Interviewer: One phenylalanine stands out on a helix of this target, an ASCH domain-containing protein from Bacillota. We start from a 65-residue minibinder.

The target sequence is: MDVKTYWEKFTNEFPEYKNKAYTSWAFGVDSDHLVQLVKDGTKTATTSALTMYRLDDEPMPETGDVSIILESNDEPVCIIENIAVYQKPFKEIDEDFAFKEGEGDRSLSYWRQAHIAFFEPYYADYDISFNEDEIMVCEEFKCIYQ

The starting binder is: QLSEALILAISAFSRIRVPDDDDSEEERERKEAYRERMEALGEAAKERLKEIFMEQGLLEEEEAQ

Structure prediction before any mutation:
């Protein structure tokens, strides 16, 4: 099913969203696994680096944003709505947020090591160094359709 | 102790936008290139994470059959 048809199906069932703007996108790695975590309520948050929105020319996320989540074969599988968006230094991300992001064993230790493993080579591609003072963009969301 | 199954996903840079019917050829090519780049970074990060956890004794190397 393509994204436009999926949105029509959703808004036919929930007409209050008929005029709501949306985007569609996939999680970066193992998208099927990450989507399953969203659908089962384990994953209710995601993290990005503030600088990447300028470096990759992407629009900033906002509270109230609605996203159609795609799995690895580009098929729409669920819809999420952002309930909070905020910024924190990497070093200030806590155990509660790591648990909401829901990845690995949901620990802060896993969260930190997984994100460093991604951010260090990402930053290096732009000839900059990642450090723990870097500002994270934290999104908390709920799954509103599956 | 972590398992390799738990080291499956890293959602940093999680917004991979895919081509749609309204995209120009140039837009399609940019989205595809971005996807390839982000997927490569993510897979490298996953492999790096496995190495880190093996070094920490939290993950054991799988034996070949």
């Amino acid at each position: 099913m393509d994204v436009k048809t999926y949105w029509e199906k959703f808004t036919n069932e929930f007409p209050e969203y008929k005029n709501k703007a949306y985007t569609s996108w996939a999680f970066g790695v193992d998208s099927d696994h990450l989507v399953q975590l969203v659908k089962d309520g384990t994953k209710t948050a995601t993290t990005s680096a503030l600088t990447m929105y300028r470096l990759d020319d992407e629009p900033m996320p906002e509270t109230g944003d609605v996203s159609i989540i795609l799995e690895s074969n580009d098929e729409p599988v669920c819809i999420i709505e952002n309930i909070a968006v905020y910024q924190k230094p990497f070093k200030e991300i806590d155990e509660d947020f790591a648990f909401k992001e829901g990845e690995g064993d949901r620990s802060l230790s896993y969260w930190r090591q997984a994100h460093i493993a991604f951010f260090e080579p990402y930053y290096a591609d732009y000839d900059i160094s990642f450090n723990e003072d870097e500002i994270m963009v934290c999104e908390e969301f709920k799954c509103i359709y599956q | 102790q972590l398992s390799e199954a738990l080291i499956l996903a890293i959602s940093a840079f999680s917004r991979i936008r895919v081509p749609d019917d309204d995209d120009s050829e140039e837009e399609r090519e940019r989205k595809e290139a971005y996807r390839e780049r982000m997927e490569a970074l993510g897979e490298a990060a996953k492999e790096r994470l496995k190495e880190i956890f093996m070094e920490q004794g939290l993950l054991e190397e799988e034996e070949a059959q």

What surrounds that phenylalanine?

Designer: The target's Phe118 meets both the binder's long loop and its second helix. The loop also reaches toward a target strand and several acidic residues. All structures and binding effects here are model predictions, and experiments might show something different.

Interviewer: What does the binder mutation F13A do?

Designer: It outperforms the start in silico and becomes the working design. In the loop, Phe13 lies against target Phe118; alanine keeps that contact and also meets Gly28. Binder Ser14 now reaches target Tyr53, and binder Arg15 pairs with target Asp65, so removing the ring may let the loop settle better.

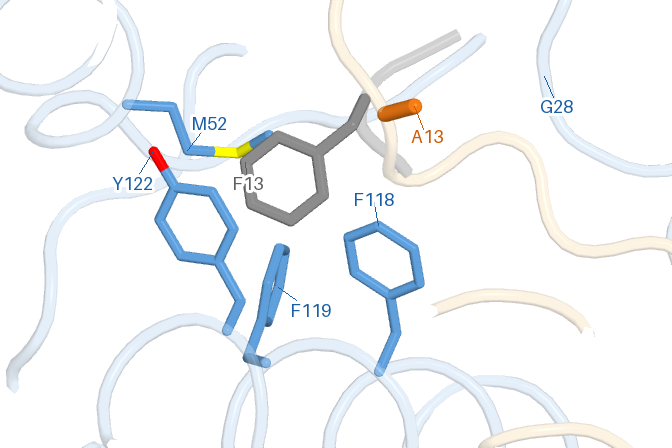
F13A near target Gly28 and Phe118, with the old side chain gray, the new one orange and target residues blue. Here and below, any dashes link polar atoms that lie close in one sampled model; the discussion ignores those that don't recur across predictions.

Interviewer: And A12L with L49D?

Designer: Computed binding goes down sharply, so both are dropped. Leucine at loop position 12 gains target Gly28 and Val29 but loses Phe119. On the second helix, Asp49 hydrogen-bonds to target Gln113 but gives up leucine's contacts with Tyr110, Ala114 and Ala117. Crowding the loop or putting charge on a greasy patch could each be responsible.

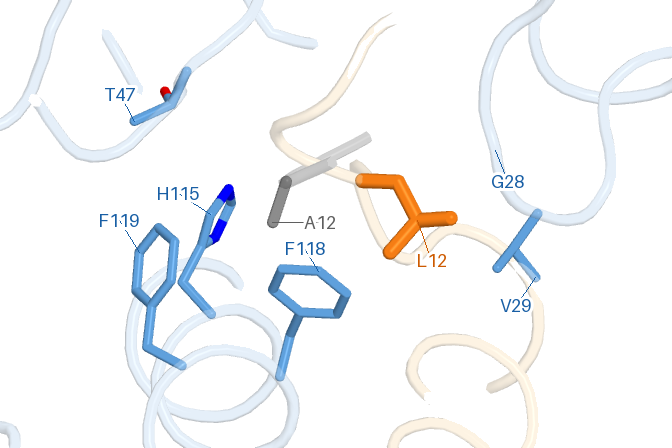
A12L beside target Gly28, Val29, Phe118 and Phe119.

Interviewer: How about I10F with A44I?

Designer: The pair is predicted to be helpful and joins F13A in the working design. Phe10 keeps the loop's backbone hydrogen bond to target Val29 and its contact with Ala114, and now also nestles against Val29 and Phe118. Ile44, on the second helix, reaches target Pro121, where alanine has no lasting partner. Both add nonpolar contact, so the credit cannot be divided.

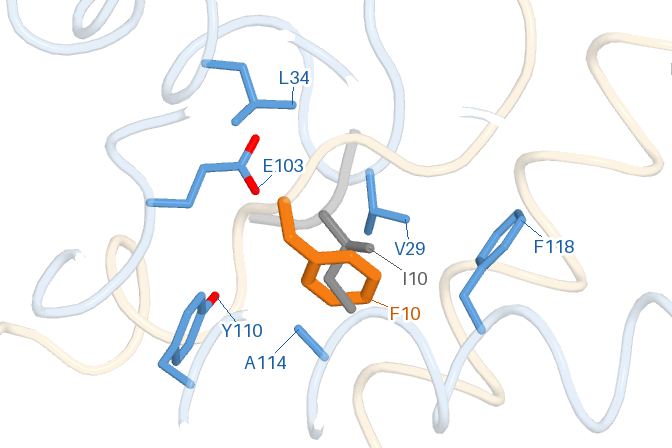
I10F among target Val29, Ala114 and Phe118.

Interviewer: What happens with I16F?

Designer: It underperforms in silico and is set aside. Either residue bonds through its backbone to target Ala26, and the ring adds contact with Ala26 and Gly28. However, binder Ala12, Ser14 and Arg15 lose target Phe119, Tyr53 and Pro61, respectively, suggesting that the substitution displaces the loop.

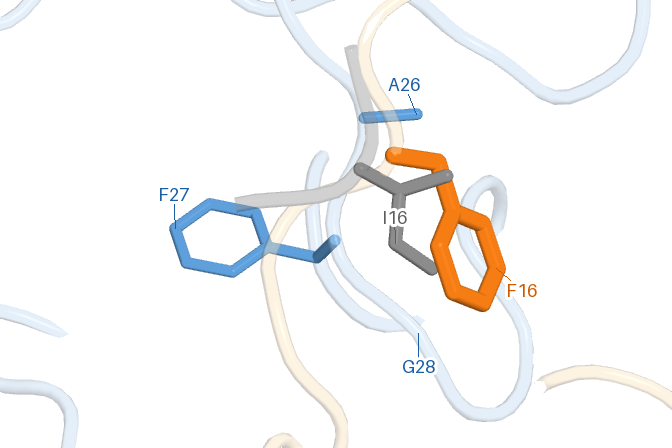
I16F alongside target Ala26, Phe27 and Gly28.

Interviewer: And S14G, in the same loop?

Designer: It is predicted to be harmless, but without a gain the working design stays. Serine rests against target Tyr53, whereas glycine only grazes it and its neighbors. That contact seems dispensable.

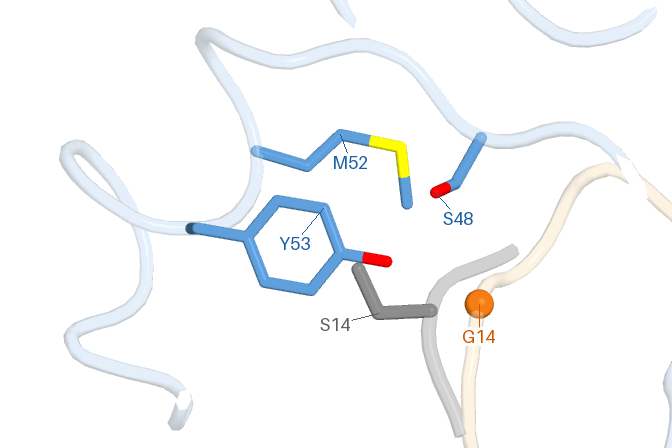
S14G near target Ser48, Met52 and Tyr53.

Interviewer: What about R17P with P19I?

Designer: Computed binding goes down, and neither is kept. Proline at 17 gives up arginine's salt bridge to target Glu58 and its contact with Pro59, while Ile19 merely brushes target Asp74. The lost charge pair may matter, but moving a proline also changes which shapes the loop can adopt.

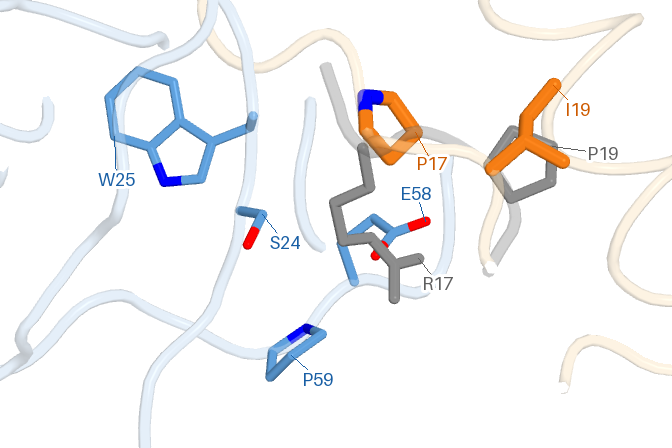
R17P and P19I, with target Ser24, Trp25, Glu58 and Pro59.

Interviewer: Suppose I16F comes with V18P?

Designer: That design underperforms in silico too. The bond to target Ala26 survives, and Pro18 meets target Leu70 and Asp74 as valine does. Further back, binder Phe10 loses its backbone bond to target Val29, and binder Ser11 its bond to target Lys43. Since I16F is unfavorable alone, proline's share is unclear.

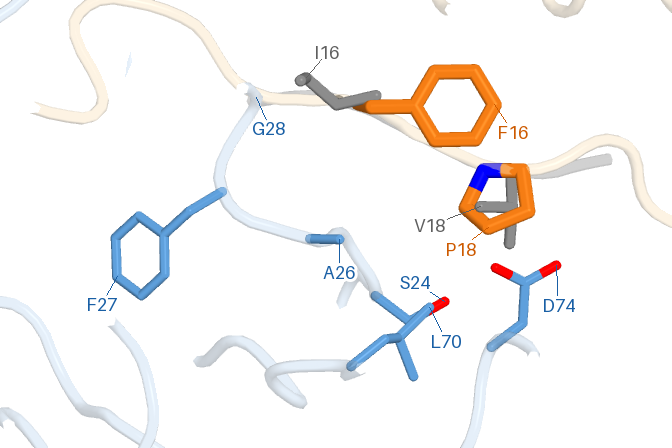
V18P and I16F near target Ala26, Leu70 and Asp74.

Interviewer: What does R48Q do on the second helix?

Designer: Computed binding holds about level, and the working design is unchanged. Arginine forms a salt bridge with target Glu120 and leans on Pro121; glutamine only skims Ala117 and Glu120. The bridge apparently adds little, as is common when water competes for the charges.

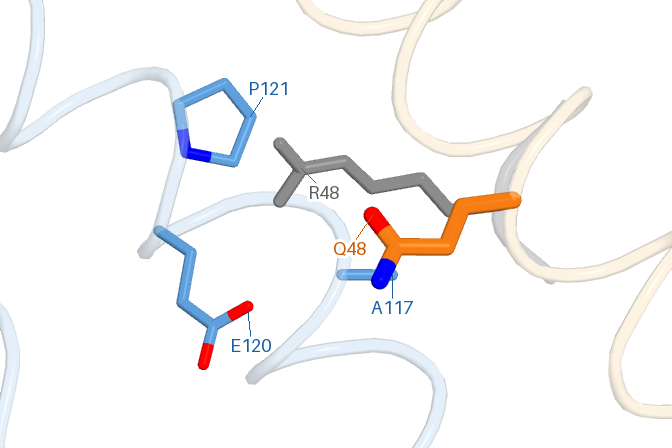
R48Q beside target Ala117, Glu120 and Pro121.

Interviewer: And L8F with I16F?

Designer: The combination is predicted to be harmful. Position 8, on the first helix, has little target contact as either residue. Phe16 keeps its bond to target Ala26, but binder Leu2, Ala5 and Ala9 lose target Gly104, His33 and Asp30, respectively. Nothing suggests that L8F offsets the cost of I16F.

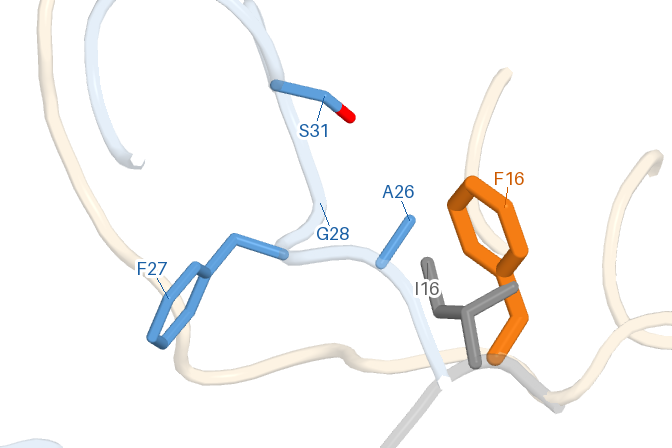
I16F with target Ala26, Phe27, Gly28 and Ser31.

Interviewer: How does L41F fare?

Designer: It performs about the same in silico, so leucine stays. Both helix side chains lie against target Phe118, Pro121 and Tyr122, and the ring extends to Asp125. There seems to be room here, but no reward for filling it.

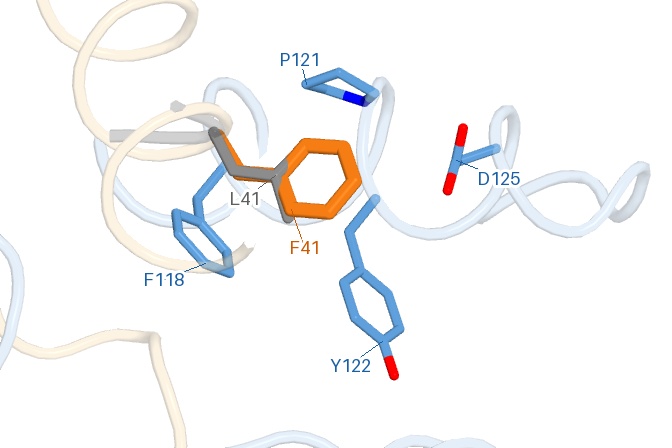
L41F against target Phe118, Pro121, Tyr122 and Asp125.

Interviewer: What about P19I by itself?

Designer: Computed binding goes down. Neither residue holds on to the target, so direct contacts don't explain it. Elsewhere, binder Ala12 loses target Phe119 and its backbone bond to Gly28. Proline's rigidity may help shape the loop, and its removal could also account for the earlier result with R17P.

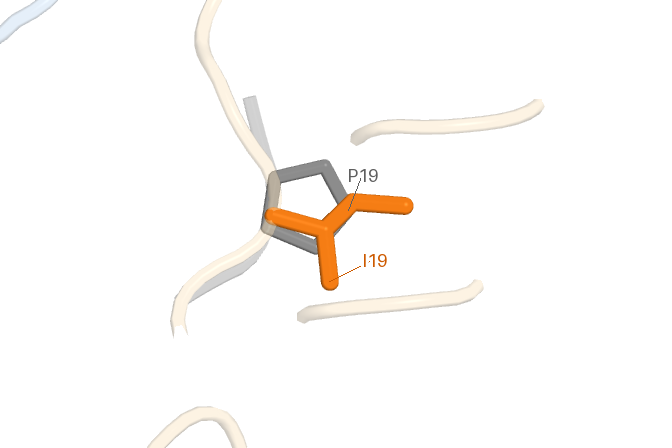
P19I, with no target residue close enough to be drawn.

Interviewer: And I16L with Y34N?

Designer: This design underperforms badly in silico. Leu16 retains the bond to target Ala26 and touches Ala26 and Gly28. On the second helix, Tyr34 lies against target Asp56 and Glu58, while the shorter asparagine has no lasting contact. Losing that ring is a plausible cause, though the leucine may contribute.

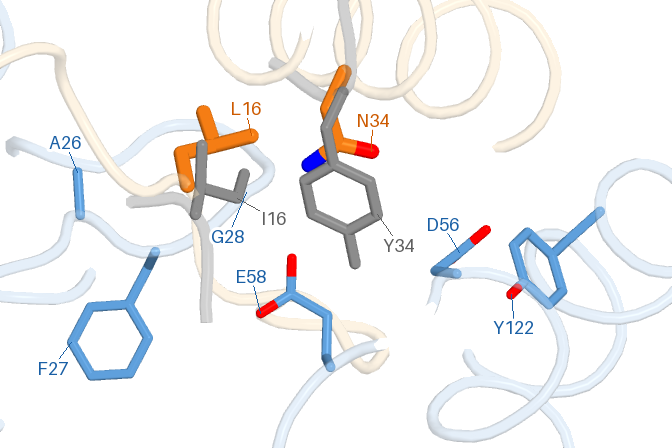
I16L and Y34N, with target Ala26, Gly28, Asp56 and Glu58.

Interviewer: What if R48Q is paired with I52N?

Designer: Together they are predicted to be harmless, with no gain to carry forward. The bridge to target Glu120 disappears again, and helix position 52 only grazes target Gln113 as either residue. Both positions appear peripheral.

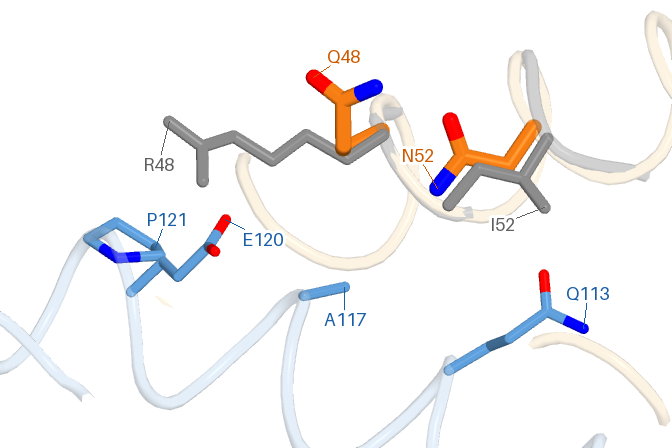
R48Q and I52N near target Gln113, Ala117 and Glu120.

Interviewer: What does L49F do?

Designer: Computed binding falls steeply. The ring keeps leucine's contacts with target Tyr110, Gln113 and Ala114 and adds Ala117. Yet binder Leu2 loses target Gly104 and Asp105, and binder Ala5 loses target His33. Perhaps the bulk shifts the binder's first segment away, despite the extra local contact.

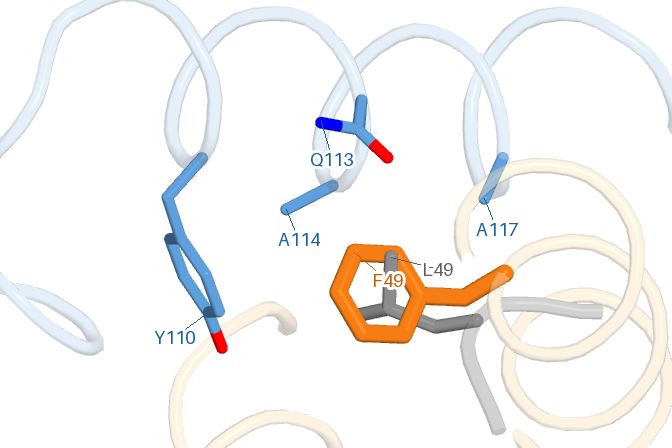
L49F among target Tyr110, Gln113, Ala114 and Ala117.

Interviewer: And F10Q?

Designer: It is predicted to be harmful, so phenylalanine stays. Glutamine still meets target Ala114 but loses Val29, backbone bond included, and Phe118. A polar amide seems a poor substitute for a ring between these nonpolar side chains.

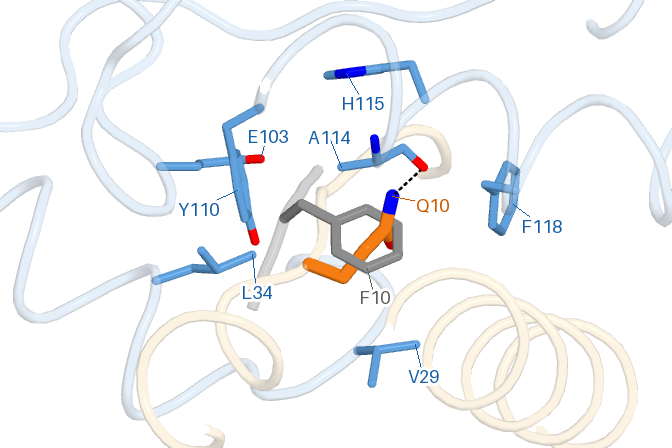
F10Q among target Val29, Ala114 and Phe118.

Interviewer: How about R48K?

Designer: Computed binding hardly moves, and arginine is retained. Lysine rests on target Ala117 without bridging to Glu120, despite its positive charge. As with glutamine, that bridge looks optional.

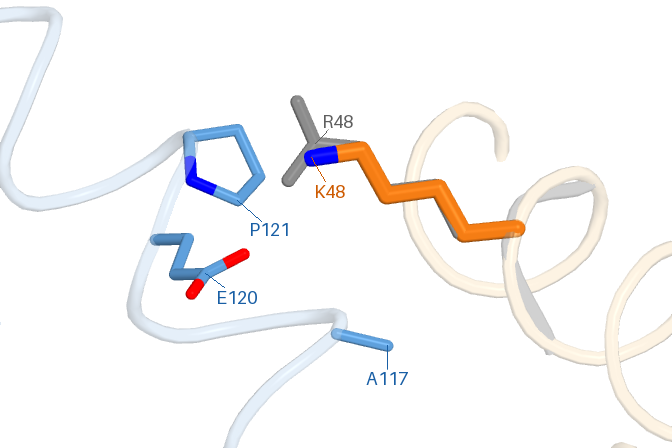
R48K near target Ala117, Glu120 and Pro121.

Interviewer: What happens with Y34F and L41S?

Designer: They underperform in silico. Phe34 keeps tyrosine's contacts with target Asp56 and Glu58, whereas Ser41 still meets target Phe118 and Tyr122 but loses Pro121. A small polar residue on that nonpolar patch is the likelier problem, though the mutations are not separated.

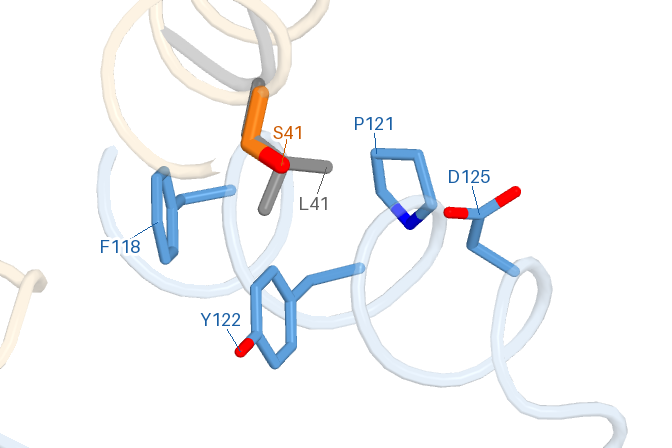
L41S beside target Phe118, Pro121 and Tyr122.

Interviewer: And A12R with I52H?

Designer: Computed binding goes down, and both are dropped. His52 gains a hydrogen bond to target Gln113. Arg12 keeps target Phe118 but loses Phe119 and the backbone bond to Gly28. Leucine here also loses Phe119, which suggests a space suited to something small, although neither mutation appears alone.

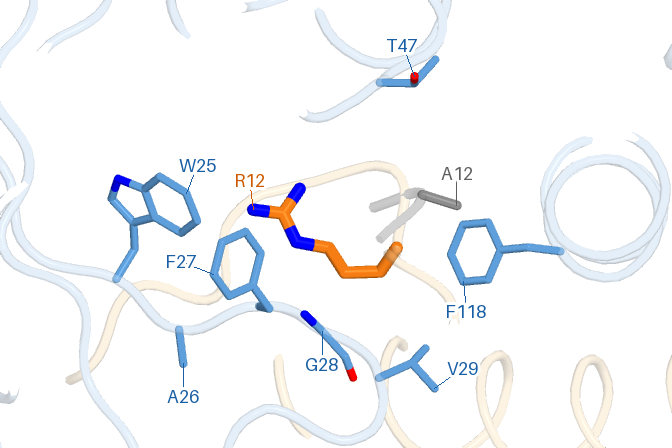
A12R near target Gly28, Val29 and Phe118.

Interviewer: Which design comes out best overall?

Designer: The one carrying F13A, I10F and A44I. It outperforms the start in silico, and its interface is predicted with confidence.

Its sequence is: QLSEALILAFSAASRIRVPDDDDSEEERERKEAYRERMEALGEIAKERLKEIFMEQGLLEEEEAQ

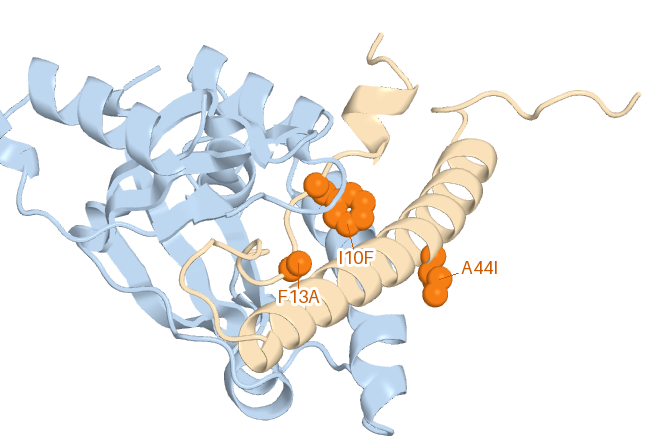
The final complex, with the target pale blue, the binder pale orange and side chains that differ from the start as orange spheres.

Interviewer: What does this target want from a binder?

Designer: The predictions favor a closely fitted loop around the target's Phe118, with phenylalanine at 10, alanine at 12 and 13, isoleucine at 16 and proline at 19. Backbone bonds join that loop to target Ala26, Gly28 and Val29.

Polar contacts support it. Binder Ser11 bonds to target Lys43, Thr46, Glu101 and Glu103, while binder Arg15 pairs with target Asp65 and Glu139, though neither is varied here. Binder Arg17 pairs with target Glu58.

On the second helix, the predictions favor leucine at 49, leucine or phenylalanine at 41, and probably isoleucine at 44 and an aromatic ring at 34. Positions 14, 48 and 52 look tolerant. They argue against phenylalanine at 13, 16 or 49, glutamine at 10 and replacing Pro19, and more tentatively against bulk at 12 or polar residues at 41 and 49.